Side-chain replacements in a minibinder against a DUF192 domain-containing protein

The target is a DUF192 domain-containing protein from Actinomycetota: MDLPIVVADTPGRRLRGLLGHRRPPPYALRLEGCRCVHTFGMRFALDLHWLDASGAVIRVDRGVGPGRVRACLRARAIVEVPCDPP

The starting design is a 91-residue helical minibinder: MEEAIREGGELVREKGLYKSPAYKALINKYGIEENDLFEFLSALAKSSSVEEKKNFLKSLFKSNYERASGENQKAIIKVMEHILELALKLQ

Predicted structure:
């Protein structure tokens, strides 16, 4: 079961992203230009797939729960994948 | 990249940074991965000025700040302040 990937291509989508959801949504979120994420205010865990400039996955942080900060200085984008989607 | 993490870890040990309240807060309160912090400190140790260090941190956390609101924005600012405090102890 593959989740569709939504690209956060507007300020509204970037602000709305995965924040505010009480339960994991049925999609993953791609954020361009990001080397750092936080999970403050989240209600579920995420897998974080860090991408370099070519789009290759260079690191995966799995099961990152609420209230954390992660960073990858080599990354140029992130795909946030909800753990346990519906 | 492994070299930057190793260098940062050595700096943390040499300067006793793990004893600092700022270090403990970054790890325990804000959940920063320790290897990430080592990499940040290695990079920051190479900058020549406080202003360059601030600009590095602003650039690194820009997306986090823009996506956050209210208390979470304040948390991101505290994270940057704690990292800067540690980096200044490396000078």
């Amino acid at each position: 079961m593959d989740l569709p990937i939504v690209v956060a291509d507007t300020p509204g989508r970037r602000l709305r992203g995965l924040l505010g959801h009480r339960r994991p949504p049925p999609y993953a979120l791609r954020l361009e230009g990001c080397r750092c994420v936080h999970t403050f205010g989240m209600r579920f865990a995420l897998d974080l797939h860090w991408l370099d400039a070519s789009g290759a996955v260079i690191r995966v942080d799995r099961g990152v729960g609420p209230g954390r900060v992660r960073a990858c200085l080599r990354a140029r984008a992130i795909v946030e994948v909800p753990c346990d989607p519906p | 990249m492994e070299e930057a993490i190793r260098e940062g870890g050595e700096l943390v040990r040499e300067k006793g940074l793990y004893k600092s309240p700022a270090y403990k807060a970054l790890i325990n309160k804000y959940g920063i991965e320790e290897n990430d912090l080592f990499e940040f400190l290695s990079a920051l140790a190479k900058s020549s000025s406080v202003e360059e260090k601030k600009n590095f941190l602003k650039s690194l956390f820009k997306s986090n700040y823009e996506r956050a609101s209210g208390e979470n924005q304040k948390a991101i600012i505290k994270v940057m302040e704690h990292i800067l405090e540690l980096a200044l102890k490396l000078q």

The site centres on two stretches of target strand and loop, R35 to F40 and V69 to R74, with R14, R59 and E80 nearby. It offers hydrophobic side chains, accessible backbone groups and several arginines. All structures and outcomes here are computed from models of the interface, and none is measured.

1. The first candidate carries N64->W in helix 4, where the asparagine rests against target C36, V37 and H38. Predicted binding is reduced. The complex cannot be modelled with confidence, but tryptophan is plausibly too bulky for this spot.

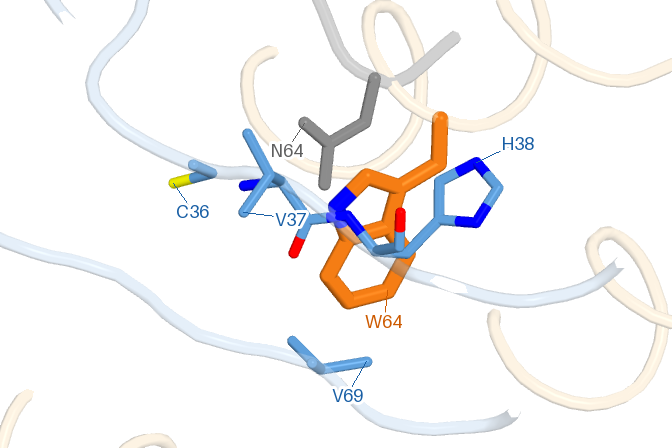
N64->W beside target C36, V37 and H38, with the old side chain gray, the new one orange and target residues blue. Here and below, any dashes link polar atoms that lie close in one sampled model; the text counts only contacts that most of the models share.

2. D36->S replaces a helix 3 aspartate that forms a salt bridge with target R59, touches target A71 and hydrogen-bonds to its backbone. Predicted binding is essentially unchanged, so the starting design stays. A small hydroxyl might substitute as a polar partner, although the binder's placement is too uncertain to tell.

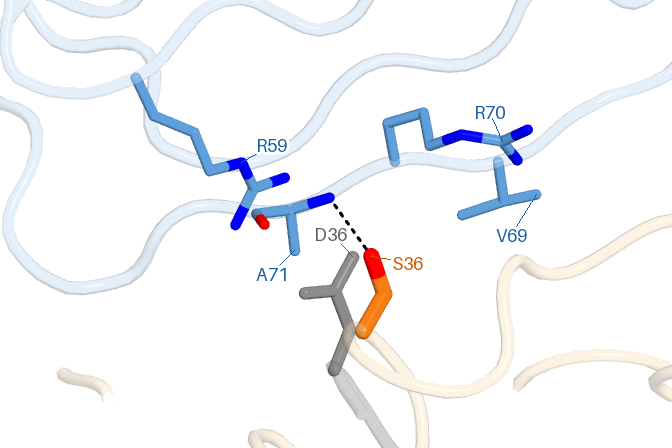
D36->S with target R59, R70 and A71.

3. In helix 5, A75->V enlarges a side chain lying against target F40. Predicted binding holds about level, and alanine is retained. Valine meets the same ring and binder F61 gains contact with target V69, so an added contact need not bring a benefit.

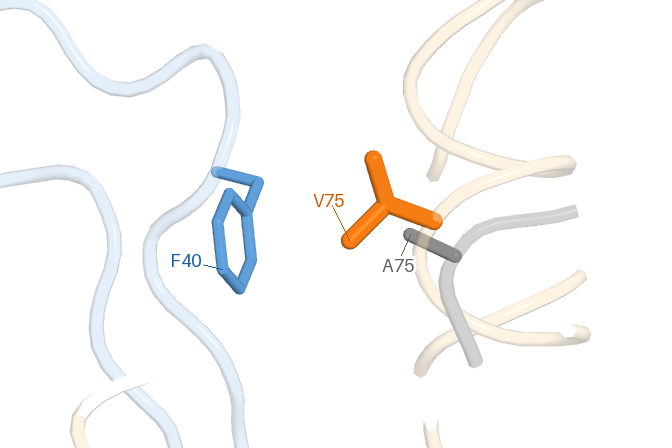
A75->V with target F40.

4. D36->H puts an imidazole ring in place of the carboxylate that engages target R59 and A71. This candidate is a poorer predicted binder. No reliable pose emerges; the larger, mostly neutral histidine probably cannot reproduce the aspartate's charge pairing.

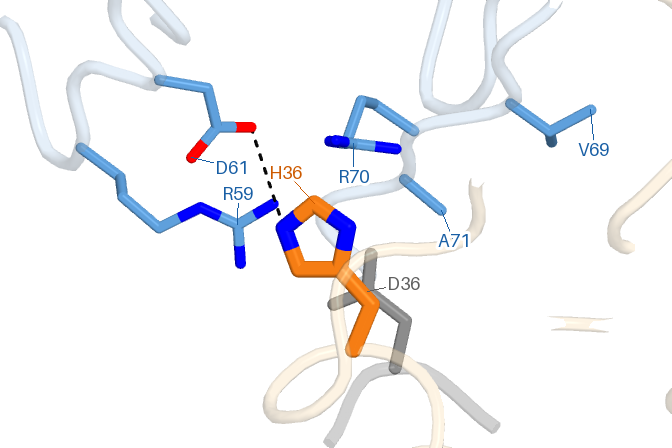
D36->H with target R59, D61 and A71.

5. D36->L exchanges the same partner of target R59 and A71 for a branched hydrocarbon. Predicted binding is reduced. The geometry is uncertain, but a leucine side chain can form neither a salt bridge nor a hydrogen bond, which may account for the loss.

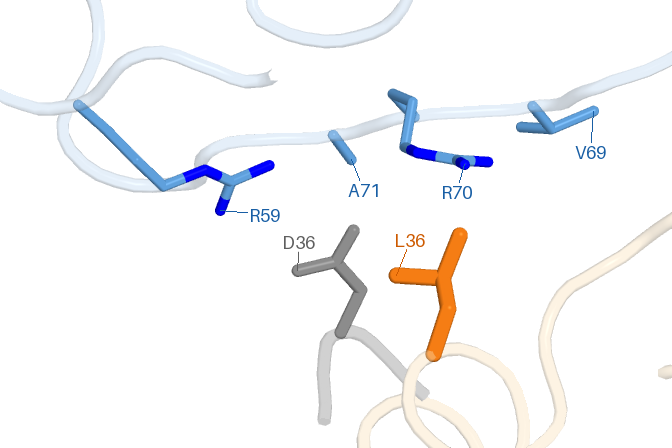
D36->L with target R59, R70 and A71.

6. D36->A trims the aspartate facing target R59 and A71 to a methyl group. The result is a poorer predicted binder, with no dependable placement. Since serine is tolerated and alanine is not, a small polar group may matter more here than charge alone.

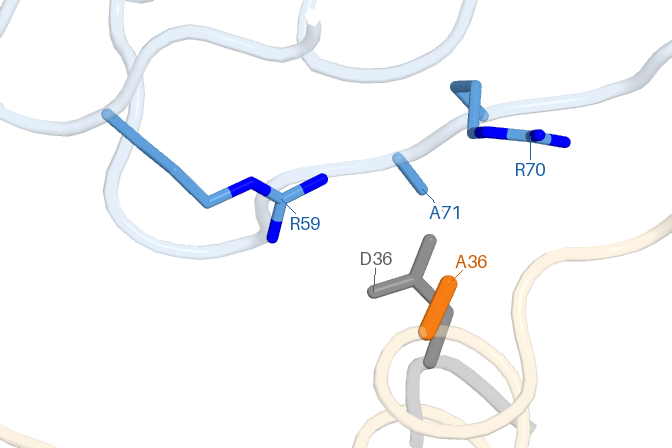
D36->A with target R59, R70 and A71.

7. Y30->P removes a helix 2 tyrosine that leans on target F40. Predicted binding is about the same, and the starting design remains the best design so far. The ring may be dispensable in this setting, though the model leaves the proline's contacts unresolved.

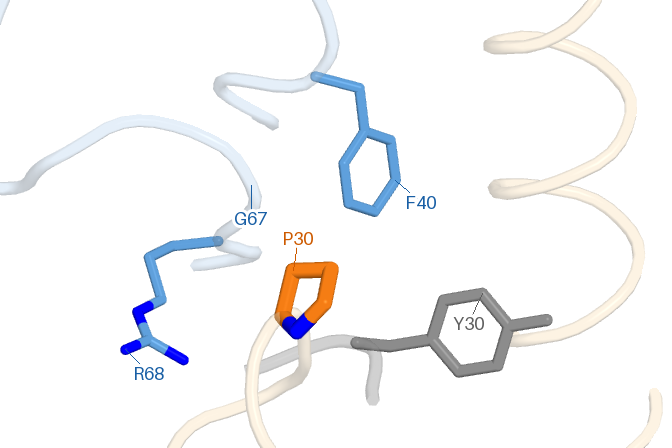
Y30->P laid onto the earlier design's pose, with target F40, G67 and R68.

8. E39->R/A75->S/I76->L alters three contacts at once: binder E39 touches target L73, binder A75 touches target F40, and binder I76 touches target H38 and F40. Predicted binding is reduced, and the pose is unreliable. Extra positive charge near an arginine-rich surface could hurt, as could disturbed packing around target F40, but no single replacement can be blamed.

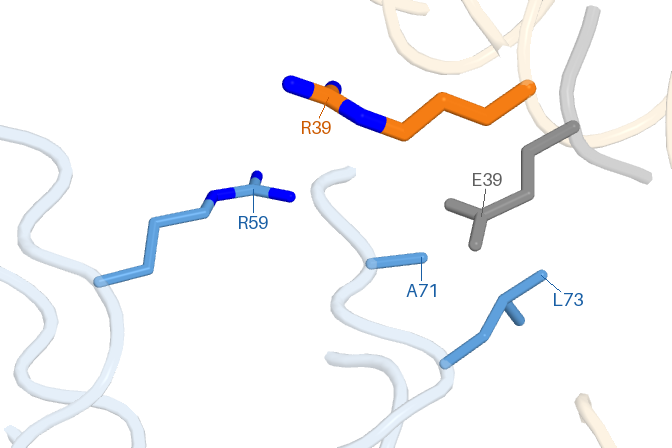
E39->R with target R59, A71 and L73.

9. M1->E changes the binder's first residue, which lies against target R74. Predicted binding is improved, making this the best design so far. The glutamate forms a salt bridge with that arginine, and the complementary charge is one plausible contributor.

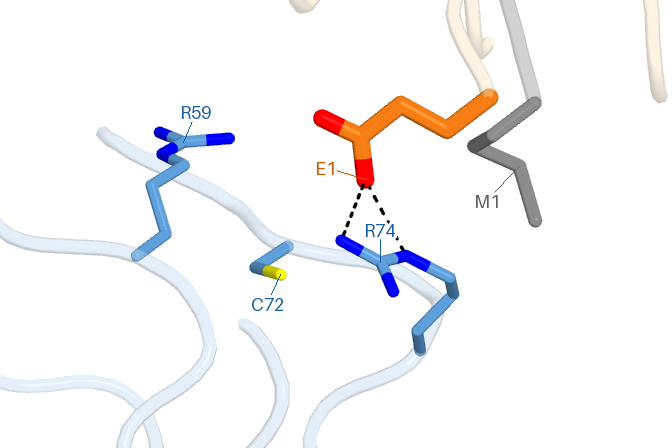
M1->E with target R59, C72 and R74.

10. With E1 carried forward, Y30->I replaces a tyrosine that now only grazes target F40, G67, R68 and V69. This is a far poorer predicted binder, and it cannot be placed confidently. Such light contacts do not explain the drop, especially as proline is tolerated here in the starting design.

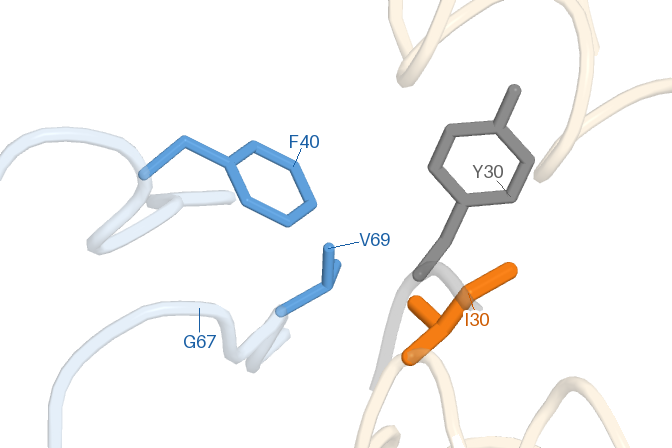
Y30->I with target F40, G67 and V69.

11. E1->N substitutes a neutral amide for the glutamate paired with target R74. Predicted binding is little changed, and E1 stays. Asparagine hardly reaches the arginine, so the salt bridge seems inessential; this terminus may simply suit a polar residue better than methionine.

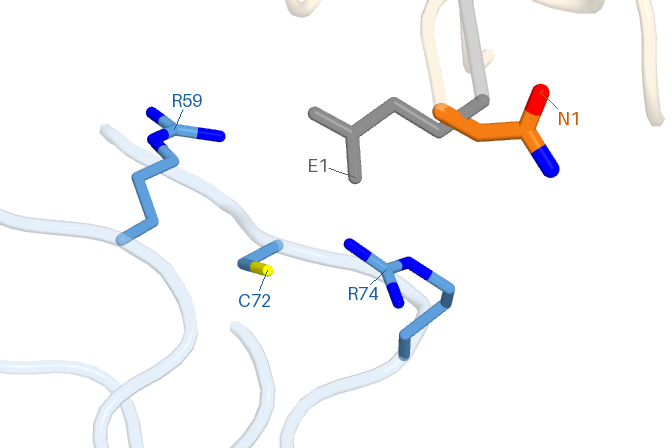
E1->N with target R59, C72 and R74.

12. The next candidate is G31->Y/N64->L/R67->H. The backbone of binder G31 hydrogen-bonds to target V69 and R70, binder N64 sits on target C36 to H38 with hydrogen bonds to V37 and H38, and binder R67 pairs with target E80. Predicted binding is greatly reduced, with no trustworthy pose. A distorted glycine loop, lost hydrogen bonds or a lost salt bridge could each contribute, and their effects cannot be separated.

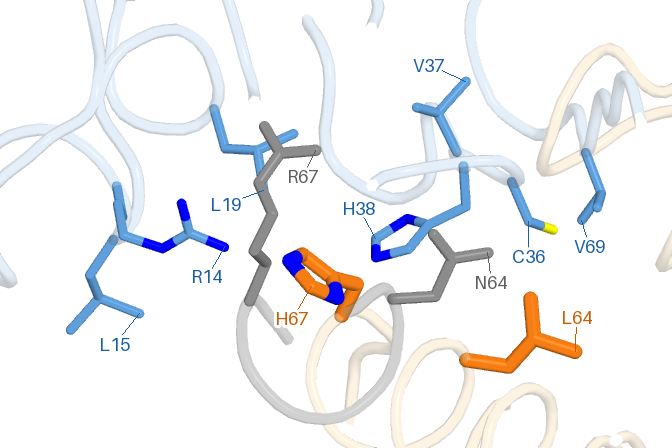
N64->L/R67->H laid onto the earlier design's pose, with target R14, L15, C36, V37 and H38.

13. N64->P replaces the asparagine that contacts target C36, V37 and H38 and hydrogen-bonds to the last two. Predicted binding is greatly improved, and this becomes the best design so far. Proline touches all three residues, while target H38 gains a hydrogen bond from the backbone of binder R67 and contact with binder A68. The compact, rigid ring probably fits where larger side chains do not, and may settle the end of helix 4 against the target.

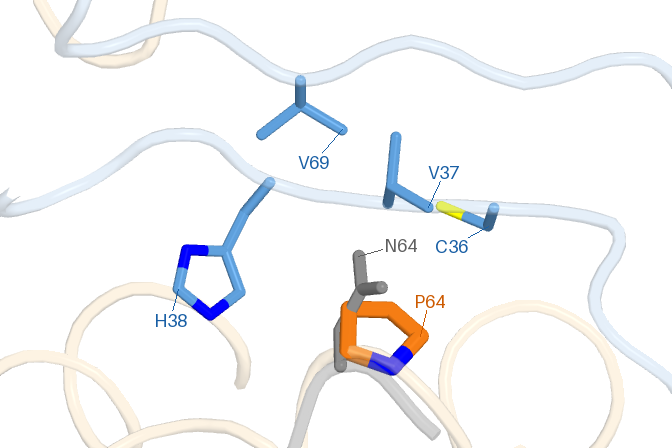
N64->P with target C36, V37 and H38.

14. E33->Q neutralizes a loop glutamate that lies along target R70 and forms a salt bridge with it. Predicted binding is effectively unchanged, so E33 is kept. Glutamine preserves the packing, suggesting that the charge is optional. Other shifts may offset one another: binder E1 pairs with target R59 and binder Y30 meets target F40, while binder R67 loses its backbone hydrogen bond to target H38.

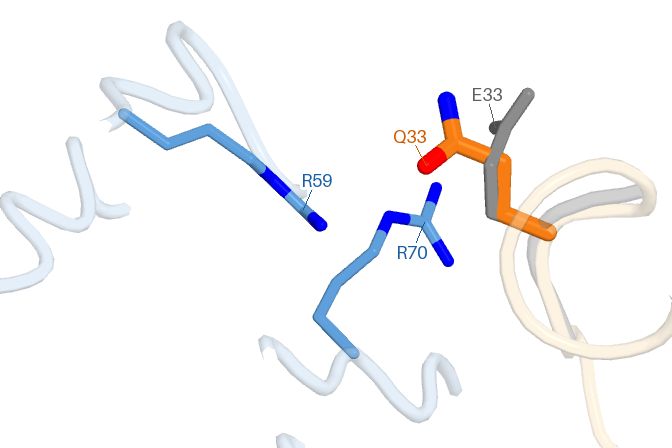
E33->Q with target R59 and R70.

15. E1->D/I32->V/F40->I shrinks three binder side chains. The first pairs with target R74, the second rests on target V69, and the third covers target A71 and L73. The candidate is a better predicted binder, and all three replacements are carried forward. Binder V32 still meets target V69, whereas D1 and I40 only brush their partners, so the contacts do not explain the gain.

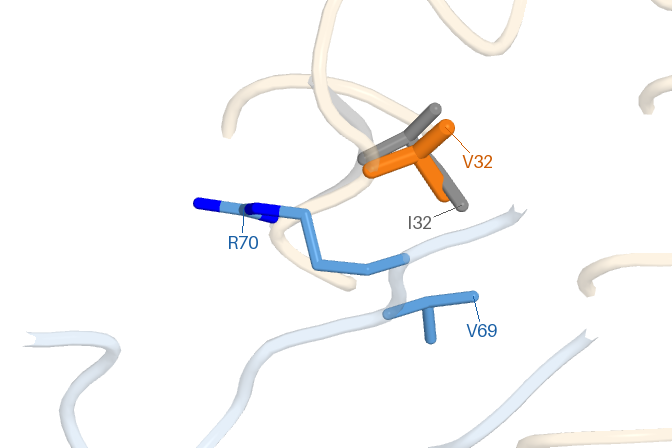
I32->V with target V69 and R70.

16. E33->D/D36->E/F61->I changes the binder residues that contact target R70, target R59 and A71, and target C36, respectively. Predicted binding is reduced. Binder D33 keeps its contact, and E36 retains the salt bridge and hydrogen bond but approaches the negatively charged target D61. Binder I61 has no consistent partner, although I40 now reaches target L73. Charge repulsion and lost aromatic packing are both possible causes.

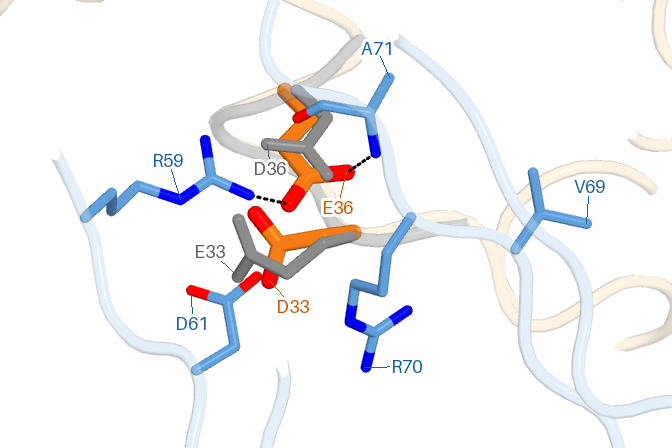
E33->D/D36->E with target R59, D61, R70 and A71.

17. V32->I restores the original residue at the loop position touching target V69. Predicted binding is about unchanged, and valine stays. Isoleucine makes the same contact, which suggests that the gain in candidate 15 comes from E1->D, F40->I or both.

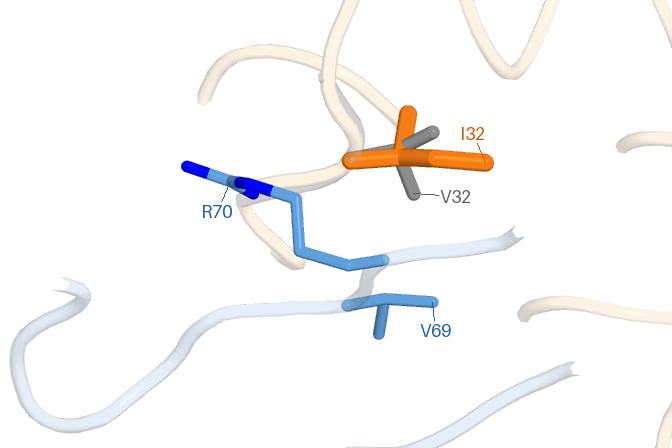
V32->I with target V69 and R70.

18. D36->L, now made in the design carrying D1, V32, I40 and P64, replaces the aspartate bonded to target R59 and A71. It gives a poorer predicted binder. Leucine lies against target R70 and A71 but makes neither polar interaction. Binder F56 also loses target L73, and binder P64 and R67 lose contacts with target H38, suggesting that the aspartate helps seat the whole interface.

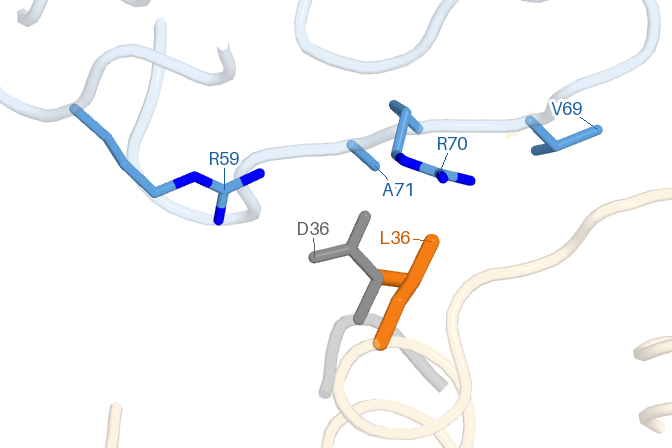
D36->L with target R59, V69, R70 and A71.

The best design overall is candidate 15, which carries M1->D/I32->V/F40->I/N64->P relative to the start. It is a far better predicted binder than the starting design, and its interface is modelled with confidence.

Its sequence is: DEEAIREGGELVREKGLYKSPAYKALINKYGVEENDLFEILSALAKSSSVEEKKNFLKSLFKSPYERASGENQKAIIKVMEHILELALKLQ

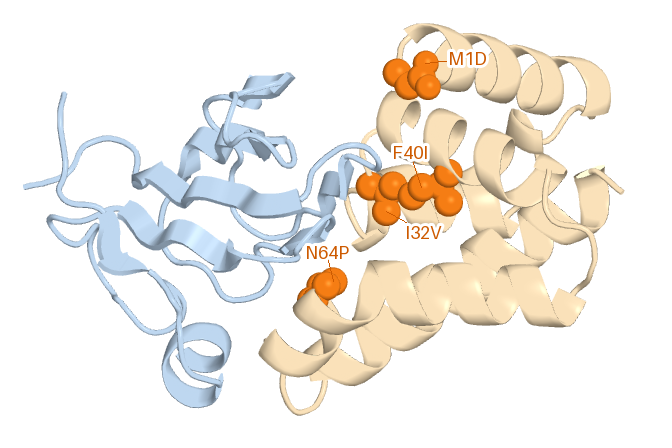
The final complex, with the target pale blue, the binder pale orange and side chains that differ from the start as orange spheres.

Against this target, the predictions favor proline at binder position 64, fitted against target C36, V37 and H38. Around it, binder L60 and F61 cover target C36, while binder R67 reaches target R14, L15 and H38 and pairs with E80, though none of these three is varied alone. At binder position 36 the predictions favor a short polar side chain: aspartate links target R59 and the A71 backbone, and serine appears tolerated.

Between these anchors, binder G31 supplies backbone hydrogen bonds to target V69 and R70, position 32 accepts valine or isoleucine, and position 33 accepts glutamate or glutamine. Hydrophobic residues complete the modelled interface, with binder F56 and L60 on target L73, and binder I76 and an alanine or valine at 75 on target F40. Position 1 seems to prefer an acidic or neutral polar residue.

The predictions argue against tryptophan at binder position 64, against histidine, leucine or alanine at 36, and, for unclear reasons, against isoleucine at 30. Glutamate at 36 also deserves caution because it approaches target D61, although it is tested only in combination.